A phenylalanine flanked by an aspartate and a glutamate marked one edge of a mostly helical site on the target, a PIN domain-containing protein from candidate phyla bacteria.

Target sequence: MARVYLDTNFLIDIAEKRDNIRIRDYYQHKIIASSLSFHILAYTFKYKIPSDKLKRLVTYFTVVPLSEDIIQKSLSGPIGDFEDNIQLHSAAVAECDYFLTNDKEILKMKFFGKCEIRNKLNKLT

Starting minibinder, 87 residues: NEEEEEEEEEARNEYRFRKFIFRFLLLLFMQMIREAKQEAAESGSPAAERRVRKLEALAALVLSRVRRKLNRVRRRYLAVRRRRRNQ

Computed backbone of the complex, before any changes:
């Protein structure tokens, strides 16, 4: 069991069933996302509020709130994109083992603190 | 042509996304500051009042940075749109 942060695009892929990414593929892990990512999902895909789909989806995640501490840290980096910094610092606050993303610039970092940045999880034995 | 249409659509989507981010953060800070002010009024604590001022300063820094990005993206979108209409 690991603590796995899913970036906004992974969350969207799960919610909108894109690229064969399914929530059940992560059930053996503690799945973490930022509250910002859920707001982006709802805005981008024009979810009607209230949404039973969103309510159910949220129950599978540990949601990291967008706190003052995370916001302050995100102003200082590590990269130029403030929203990506929010996600990285959210993963750090939640003590995630992995940060899942397909963003090539973030992948080049390889690590953020103790959090390993990957585009997939290896099959567990 | 299709490449120019795709460029304009991409620029428009980025602009709409940056508008959403700015609005979301603005509303978030307004709520956080409202709650902090209520706590300061109820407690009378100097620490609670310092937190309100710190939060207001943080909001100013963040929203300024996000607004500057939004303005750059808006100008890029308008420039792309203008080029297409002048062709």
């Amino acid at each position: 069991m690991a603590r796995v942060y899913l970036d906004t695009n992974f969350l969207i892929d799960i919610a909108e069933k894109r690229d064969n990414i399914r929530i059940r593929d992560y059930y053996q892990h503690k799945i973490i996302a930022s509250s910002l990512s859920f707001h982006i999902l709802a805005y981008t895909f024009k979810y009607k509020i209230p949404s039973d789909k969103l309510k159910r989806l949220v129950t599978y995640f540990t949601v990291v709130p967008l706190s003052e501490d995370i916001i302050q840290k995100s102003l200082s980096g590590p990269i130029g994109d403030f929203e990506d910094n929010i996600q990285l610092h959210s993963a750090a606050v939640a003590e995630c083992d992995y940060f899942l993303t397909n963003d090539k610039e973030i992948l080049k970092m390889k690590f953020f603190g103790k959090c390993e940045i990957r585009n997939k999880l290896n099959k567990l034995t | 042509n299709e490449e120019e249409e795709e460029e304009e659509e991409e620029a428009r989507n980025e602009y709409r996304f940056r508008k959403f981010i700015f609005r979301f953060l603005l509303l978030l800070f307004m709520q956080m500051i409202r709650e902090a002010k209520q706590e300061a009024a109820e407690s009378g604590s100097p620490a609670a009042e310092r937190r309100v001022r710190k939060l207001e300063a943080l909001a100013a820094l963040v929203l300024s940075r996000v607004r500057r990005k939004l303005n750059r993206v808006r100008r890029r979108y308008l420039a792309v749109r203008r080029r297409r209409r002048n062709q």

Every structure and effect reported here came from a computed prediction of the interface, and none was measured.

The binder's first helix laid hydrophobic side chains against the target's Leu36, His39, Ile40, Tyr43, Leu66 and Ile71, and paired an arginine with Asp81 and Glu83. Its second helix ran from the target's Glu68 to that phenylalanine, Phe82. Each mutant was made from the best binder so far, called the template.

The first mutant had lysine in place of Ile21, a first-helix residue that rested against the target's Ile40 and Glu83. It was predicted to bind far less well than the template and was dropped. The model could not place it with confidence, so no contacts explained the loss, though a long, charged side chain may have fitted poorly in this partly hydrophobic spot.

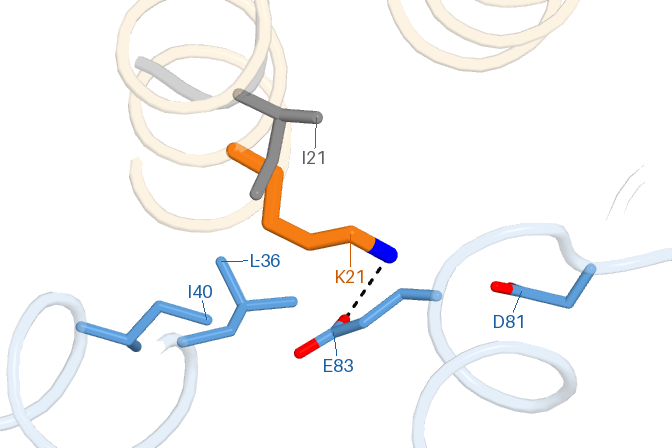
Lysine (orange) in place of Ile21 (gray), with the target's Leu36, Ile40, Asp81 and Glu83 in blue. The close-ups each come from a single predicted structure, whose polar contacts are dashed; a bond that most other predictions lack is treated as absent in the text.

Next came glutamine in place of Lys54 and lysine in place of Leu58, both on the second helix. Lys54 had no steady partner, while Leu58 lay against the target's Ile71 and Gln72. On this prediction, the pair weakened binding, and the template stayed. No reliable pose emerged. A charge against the target's hydrophobic Ile71 was a plausible cause, but neither substitution was tested alone.

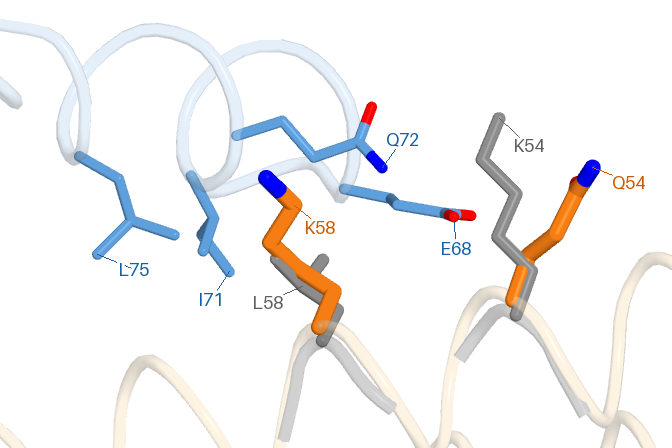
Glutamine in place of Lys54 and lysine in place of Leu58, overlaid on the template's pose beside the target's Glu68, Ile71, Gln72 and Leu75.

Glutamine in place of Leu28 changed a first-helix residue that touched the target's Leu66. This mutant's binding was computed to be stronger, and it became the template. Gln28 made no steady contact. Binder Phe17 gained the target's Tyr43, while Arg18 lost its salt bridge to the target's Asp81 and Met32 left the target's Glu68. These shifts did not explain the gain.

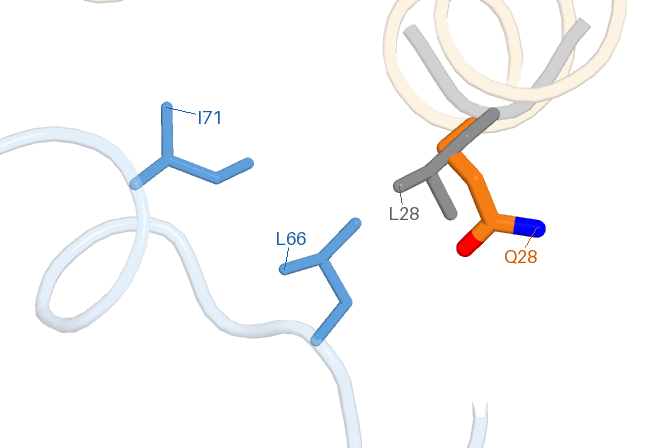
Glutamine in place of Leu28, with the target's Leu66 and Ile71.

Alanine in place of Gln38 shortened a first-helix side chain with no steady hold on the target. Predicted engagement remained about the same, and the substitution was not kept. Ala38 also stayed clear of the target, and a new salt bridge from binder Lys69 to the target's Asp81 brought no evident benefit.

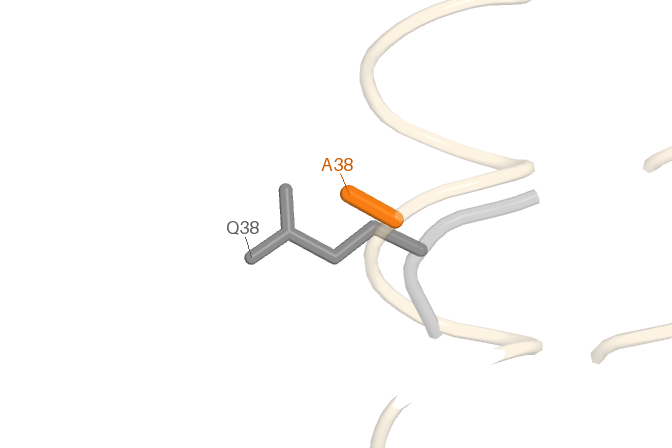
Alanine in place of Gln38, with no target residue near enough to draw.

The next mutant combined threonine in place of Ile21 with alanine in place of Glu42, both on the first helix. Ile21 now only grazed the target's Leu36, Ile40 and Glu83, and Glu42 had no steady contact. Per the model, the pair greatly enhanced recognition, and both were carried forward.

Thr21 settled against the target's Leu36 and Glu83, while Ala42 found no partner. Binder Arg18 regained the target's Asp81, and binder Phe20 traded packing on the target's His39 for a backbone hydrogen bond, although Arg16 and Phe17 lost touch with the target's Tyr43. A small, partly polar side chain may have suited the boundary between a leucine and an acid, but this mutant alone could not assign the credit.

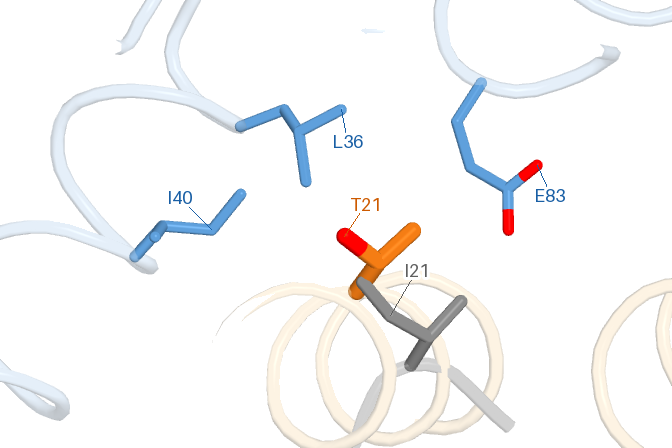
Threonine in place of Ile21, with the target's Leu36, Ile40 and Glu83.

Tyrosine in place of Phe29 added a hydroxyl to a first-helix ring that leaned on the target's Ile71. The mutant fell far short of the template in predicted binding and was set aside. Its position on the target was uncertain, so it remained a guess that the hydroxyl lacked room or a hydrogen-bonding partner.

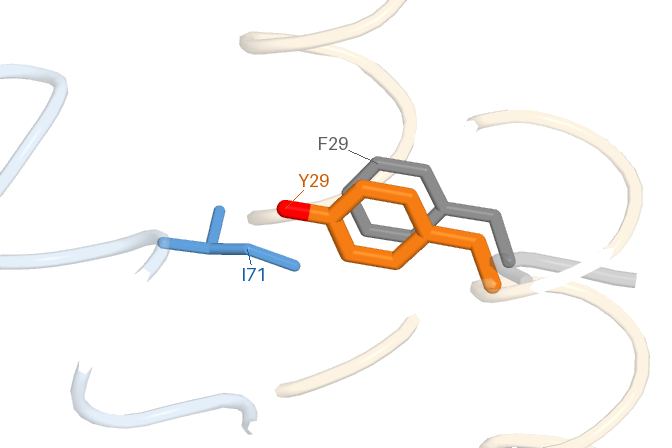
Tyrosine in place of Phe29, with the target's Ile71.

Threonine in place of Phe20 came together with tyrosine in place of Leu55. Besides its backbone bond, Phe20 covered the target's Ile40, Tyr43 and Thr44, while Leu55, on the second helix, just brushed the target's Glu68. The prediction was for weaker binding, so neither was kept. Thr20 touched the target's His39, Ile40 and Tyr43 without the backbone bond. Tyr55 hydrogen-bonded to the target's Glu68, which lost its salt bridge to binder Arg51. Either lost bond could have mattered.

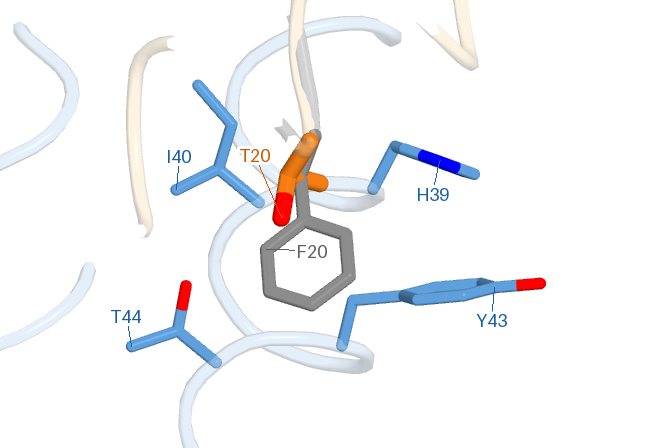
Threonine in place of Phe20, with the target's His39, Ile40, Tyr43 and Thr44.

Another mutant carried threonine in place of Phe24 and lysine in place of Arg65. From the first helix, Phe24 spanned the target's Ser35, Leu36, His39 and Leu66; from the second, Arg65 hydrogen-bonded to the backbone of the target's Gly80. Modelled binding was far weaker than that of the template, which stood. Thr24 reached only the target's Leu36 and His39, and Lys65 lay on the target's Phe82 without the hydrogen bond. Threonine probably could not fill the ring's space, though the lysine may have shared the blame.

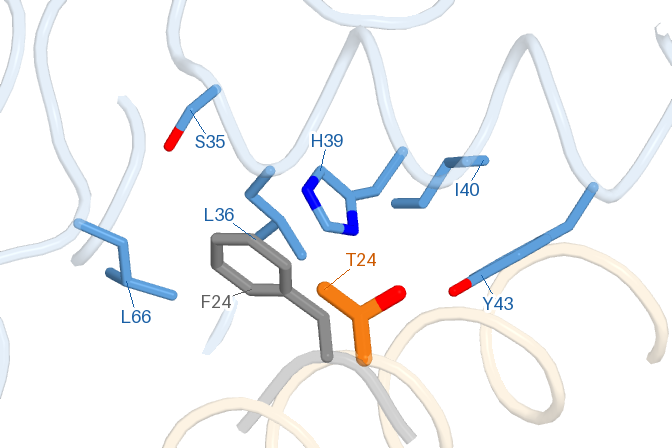
Threonine in place of Phe24, with the target's Ser35, Leu36, His39, Ile40, Tyr43 and Leu66.

Tyrosine in place of Arg18 altered the first-helix residue that formed salt bridges with the target's Asp81 and Glu83. Engagement was predicted to fade, and arginine was retained. Tyr18 offered only a hydrogen bond to the target's Asp81, which suggested that a neutral hydroxyl was a poor substitute for a positive charge beside these acids.

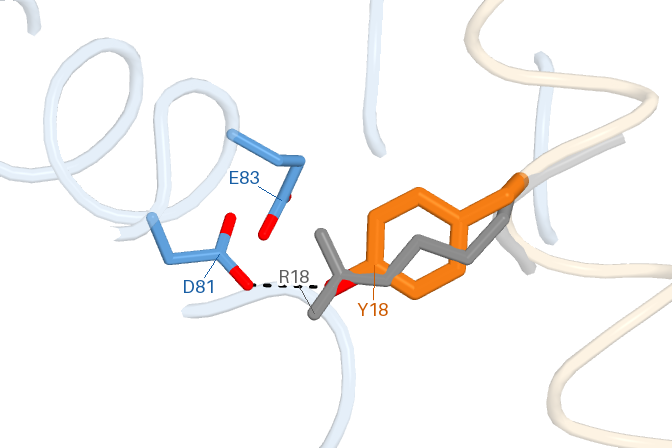
Tyrosine in place of Arg18, with the target's Asp81 and Glu83.

Isoleucine in place of Met32 was paired with tyrosine in place of Arg51. Met32, on the first helix, skimmed the target's Glu68 and Ile71, and Arg51, on the second, formed a salt bridge with that glutamate. According to the model, recognition was severely impaired, and the template was unchanged. There was no dependable pose to inspect. Losing the charge pair was one possible cause, and putting a beta-branched residue in the helix was another.

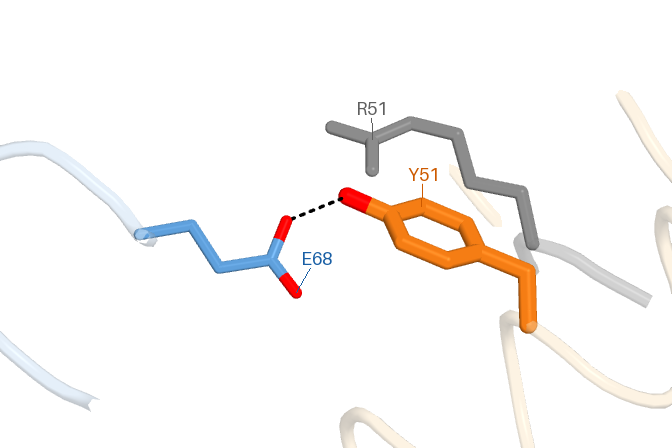
Tyrosine in place of Arg51, with the target's Glu68.

Glutamine in place of Phe20 revisited the ring that lay over the target's Ile40, Tyr43 and Thr44. This mutant outperformed the template in predicted binding and replaced it. Gln20 kept the backbone bond to the target's His39, added a further hydrogen bond to that residue, and still touched Ile40 and Tyr43. Binder Arg16 and Phe17 also picked up the target's Thr44. Glutamine seemingly had the length both to pack and to bond with the histidine, which the shorter threonine had not done.

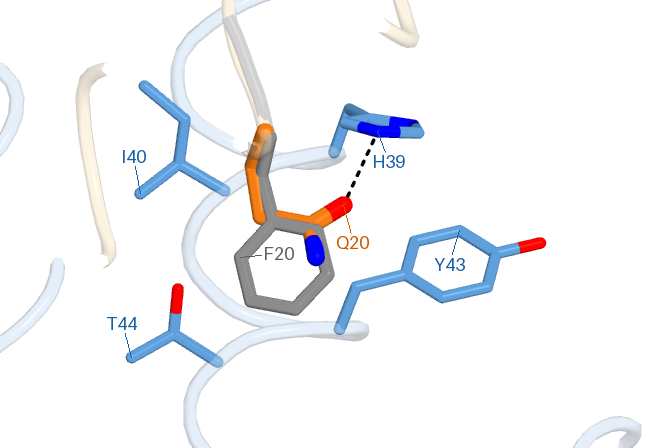
Glutamine in place of Phe20, with the target's His39, Ile40, Tyr43 and Thr44.

Isoleucine in place of Thr21 restored the starting residue where threonine met the target's Leu36 and Glu83. On this prediction, binding became weaker, so threonine stayed. Ile21 touched only the target's Glu83, which lost its salt bridge to binder Arg18, and binder Phe17 left the target's Ile12 and Thr44. This reversal isolated a benefit of Thr21. Together with the lysine result, it suggested that a compact, neutral residue let its neighbours seat properly.

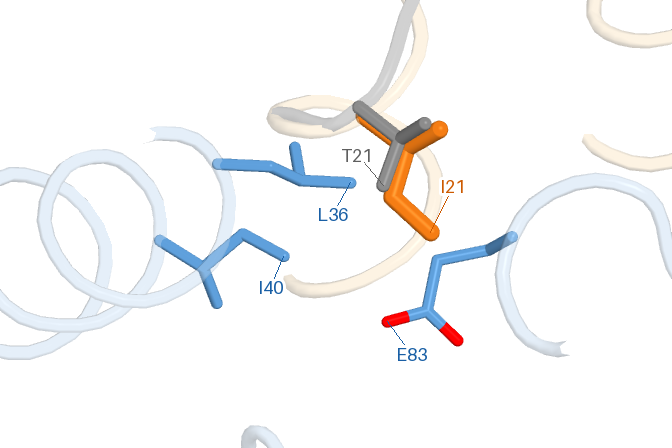
Isoleucine in place of Thr21, with the target's Leu36, Ile40 and Glu83.

Leucine in place of Arg16 exchanged a first-helix residue that touched the target's Thr44 and hydrogen-bonded to its backbone. Computed binding was on par with that of the template, which was kept. Leu16 preserved the packing without the bond, and binder Lys54 gained a salt bridge to the target's Glu68. The hydrogen bond was apparently either dispensable or compensated.

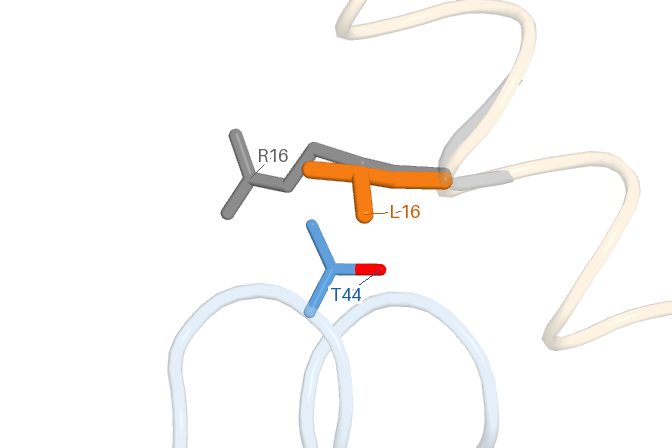
Leucine in place of Arg16, with the target's Thr44.

Lysine in place of Arg18 was then combined with arginine in place of Lys69. Arg18 bridged the target's Asp81 and Glu83, which Lys69 scarcely reached from the second helix. Predicted engagement held steady, and the pair was not adopted. Lys18 maintained the salt bridges, while Arg69 engaged the target's Asp81 and the Gly80 backbone. Charge seemed to matter more than shape at binder position 18, although Arg69 could have masked a cost.

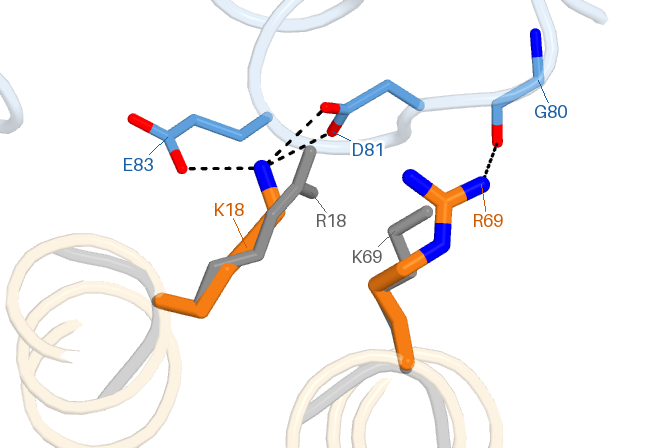
Lysine in place of Arg18 and arginine in place of Lys69, with the target's Gly80, Asp81 and Glu83.

Aspartate in place of Glu35 trimmed a first-helix acid that had no regular target partner. Per the model, recognition was left about the same, and the template stayed. Asp35 found no partner either, as fitted a position outside the interface.

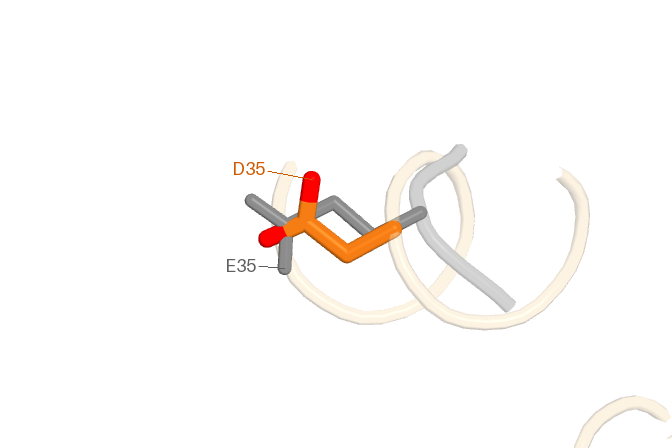
Aspartate in place of Glu35, with no target residue near enough to draw.

Leucine in place of Asn13 changed a residue early in the first helix that lacked any lasting target contact. The mutant roughly matched the template in predicted binding and was not kept. Leu13 likewise stayed off the target, and binder Arg16 drew near the target's like-charged Lys46 without evident cost.

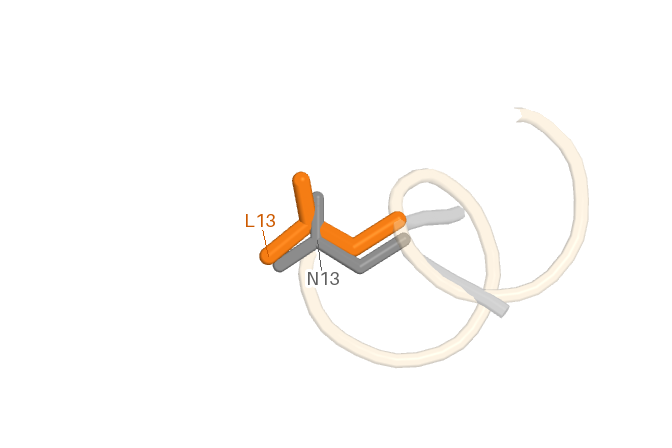
Leucine in place of Asn13, with no target residue near enough to draw.

The best design overall carried glutamine in place of Phe20, threonine in place of Ile21, glutamine in place of Leu28 and alanine in place of Glu42. It was predicted to bind far better than the start, with a confidently modelled interface.

Final sequence: NEEEEEEEEEARNEYRFRKQTFRFLLLQFMQMIREAKQEAAASGSPAAERRVRKLEALAALVLSRVRRKLNRVRRRYLAVRRRRRNQ

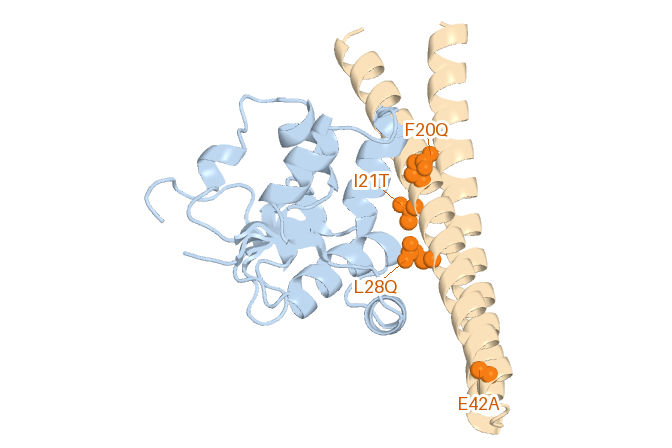
The whole final complex, with the target pale blue, the binder pale orange and side chains that differ from the start as orange spheres.

The predictions favored a binder that mixed polar and hydrophobic contacts. The clearest preferences were a positive charge at binder position 18 for the target's Asp81 and Glu83, glutamine at 20 for the target's His39, and a compact threonine at 21 between the target's Leu36 and Glu83. Phenylalanine was preferred to tyrosine at 29, against the target's Ile71, and glutamine to leucine at 28, near the target's Leu66, for reasons the contacts left unclear.

Paired substitutions gave less certain support for keeping binder Phe24 across the target's Leu36 and His39, Leu58 on the target's Ile71, Arg51 at the target's Glu68, and Arg65 at the target's Gly80 backbone. Binder positions 13, 16, 35 and 38 tolerated the changes tried. The predictions argued against lysine or isoleucine at 21, an added hydroxyl at 29, and trading away the positive charges that faced the target's acids.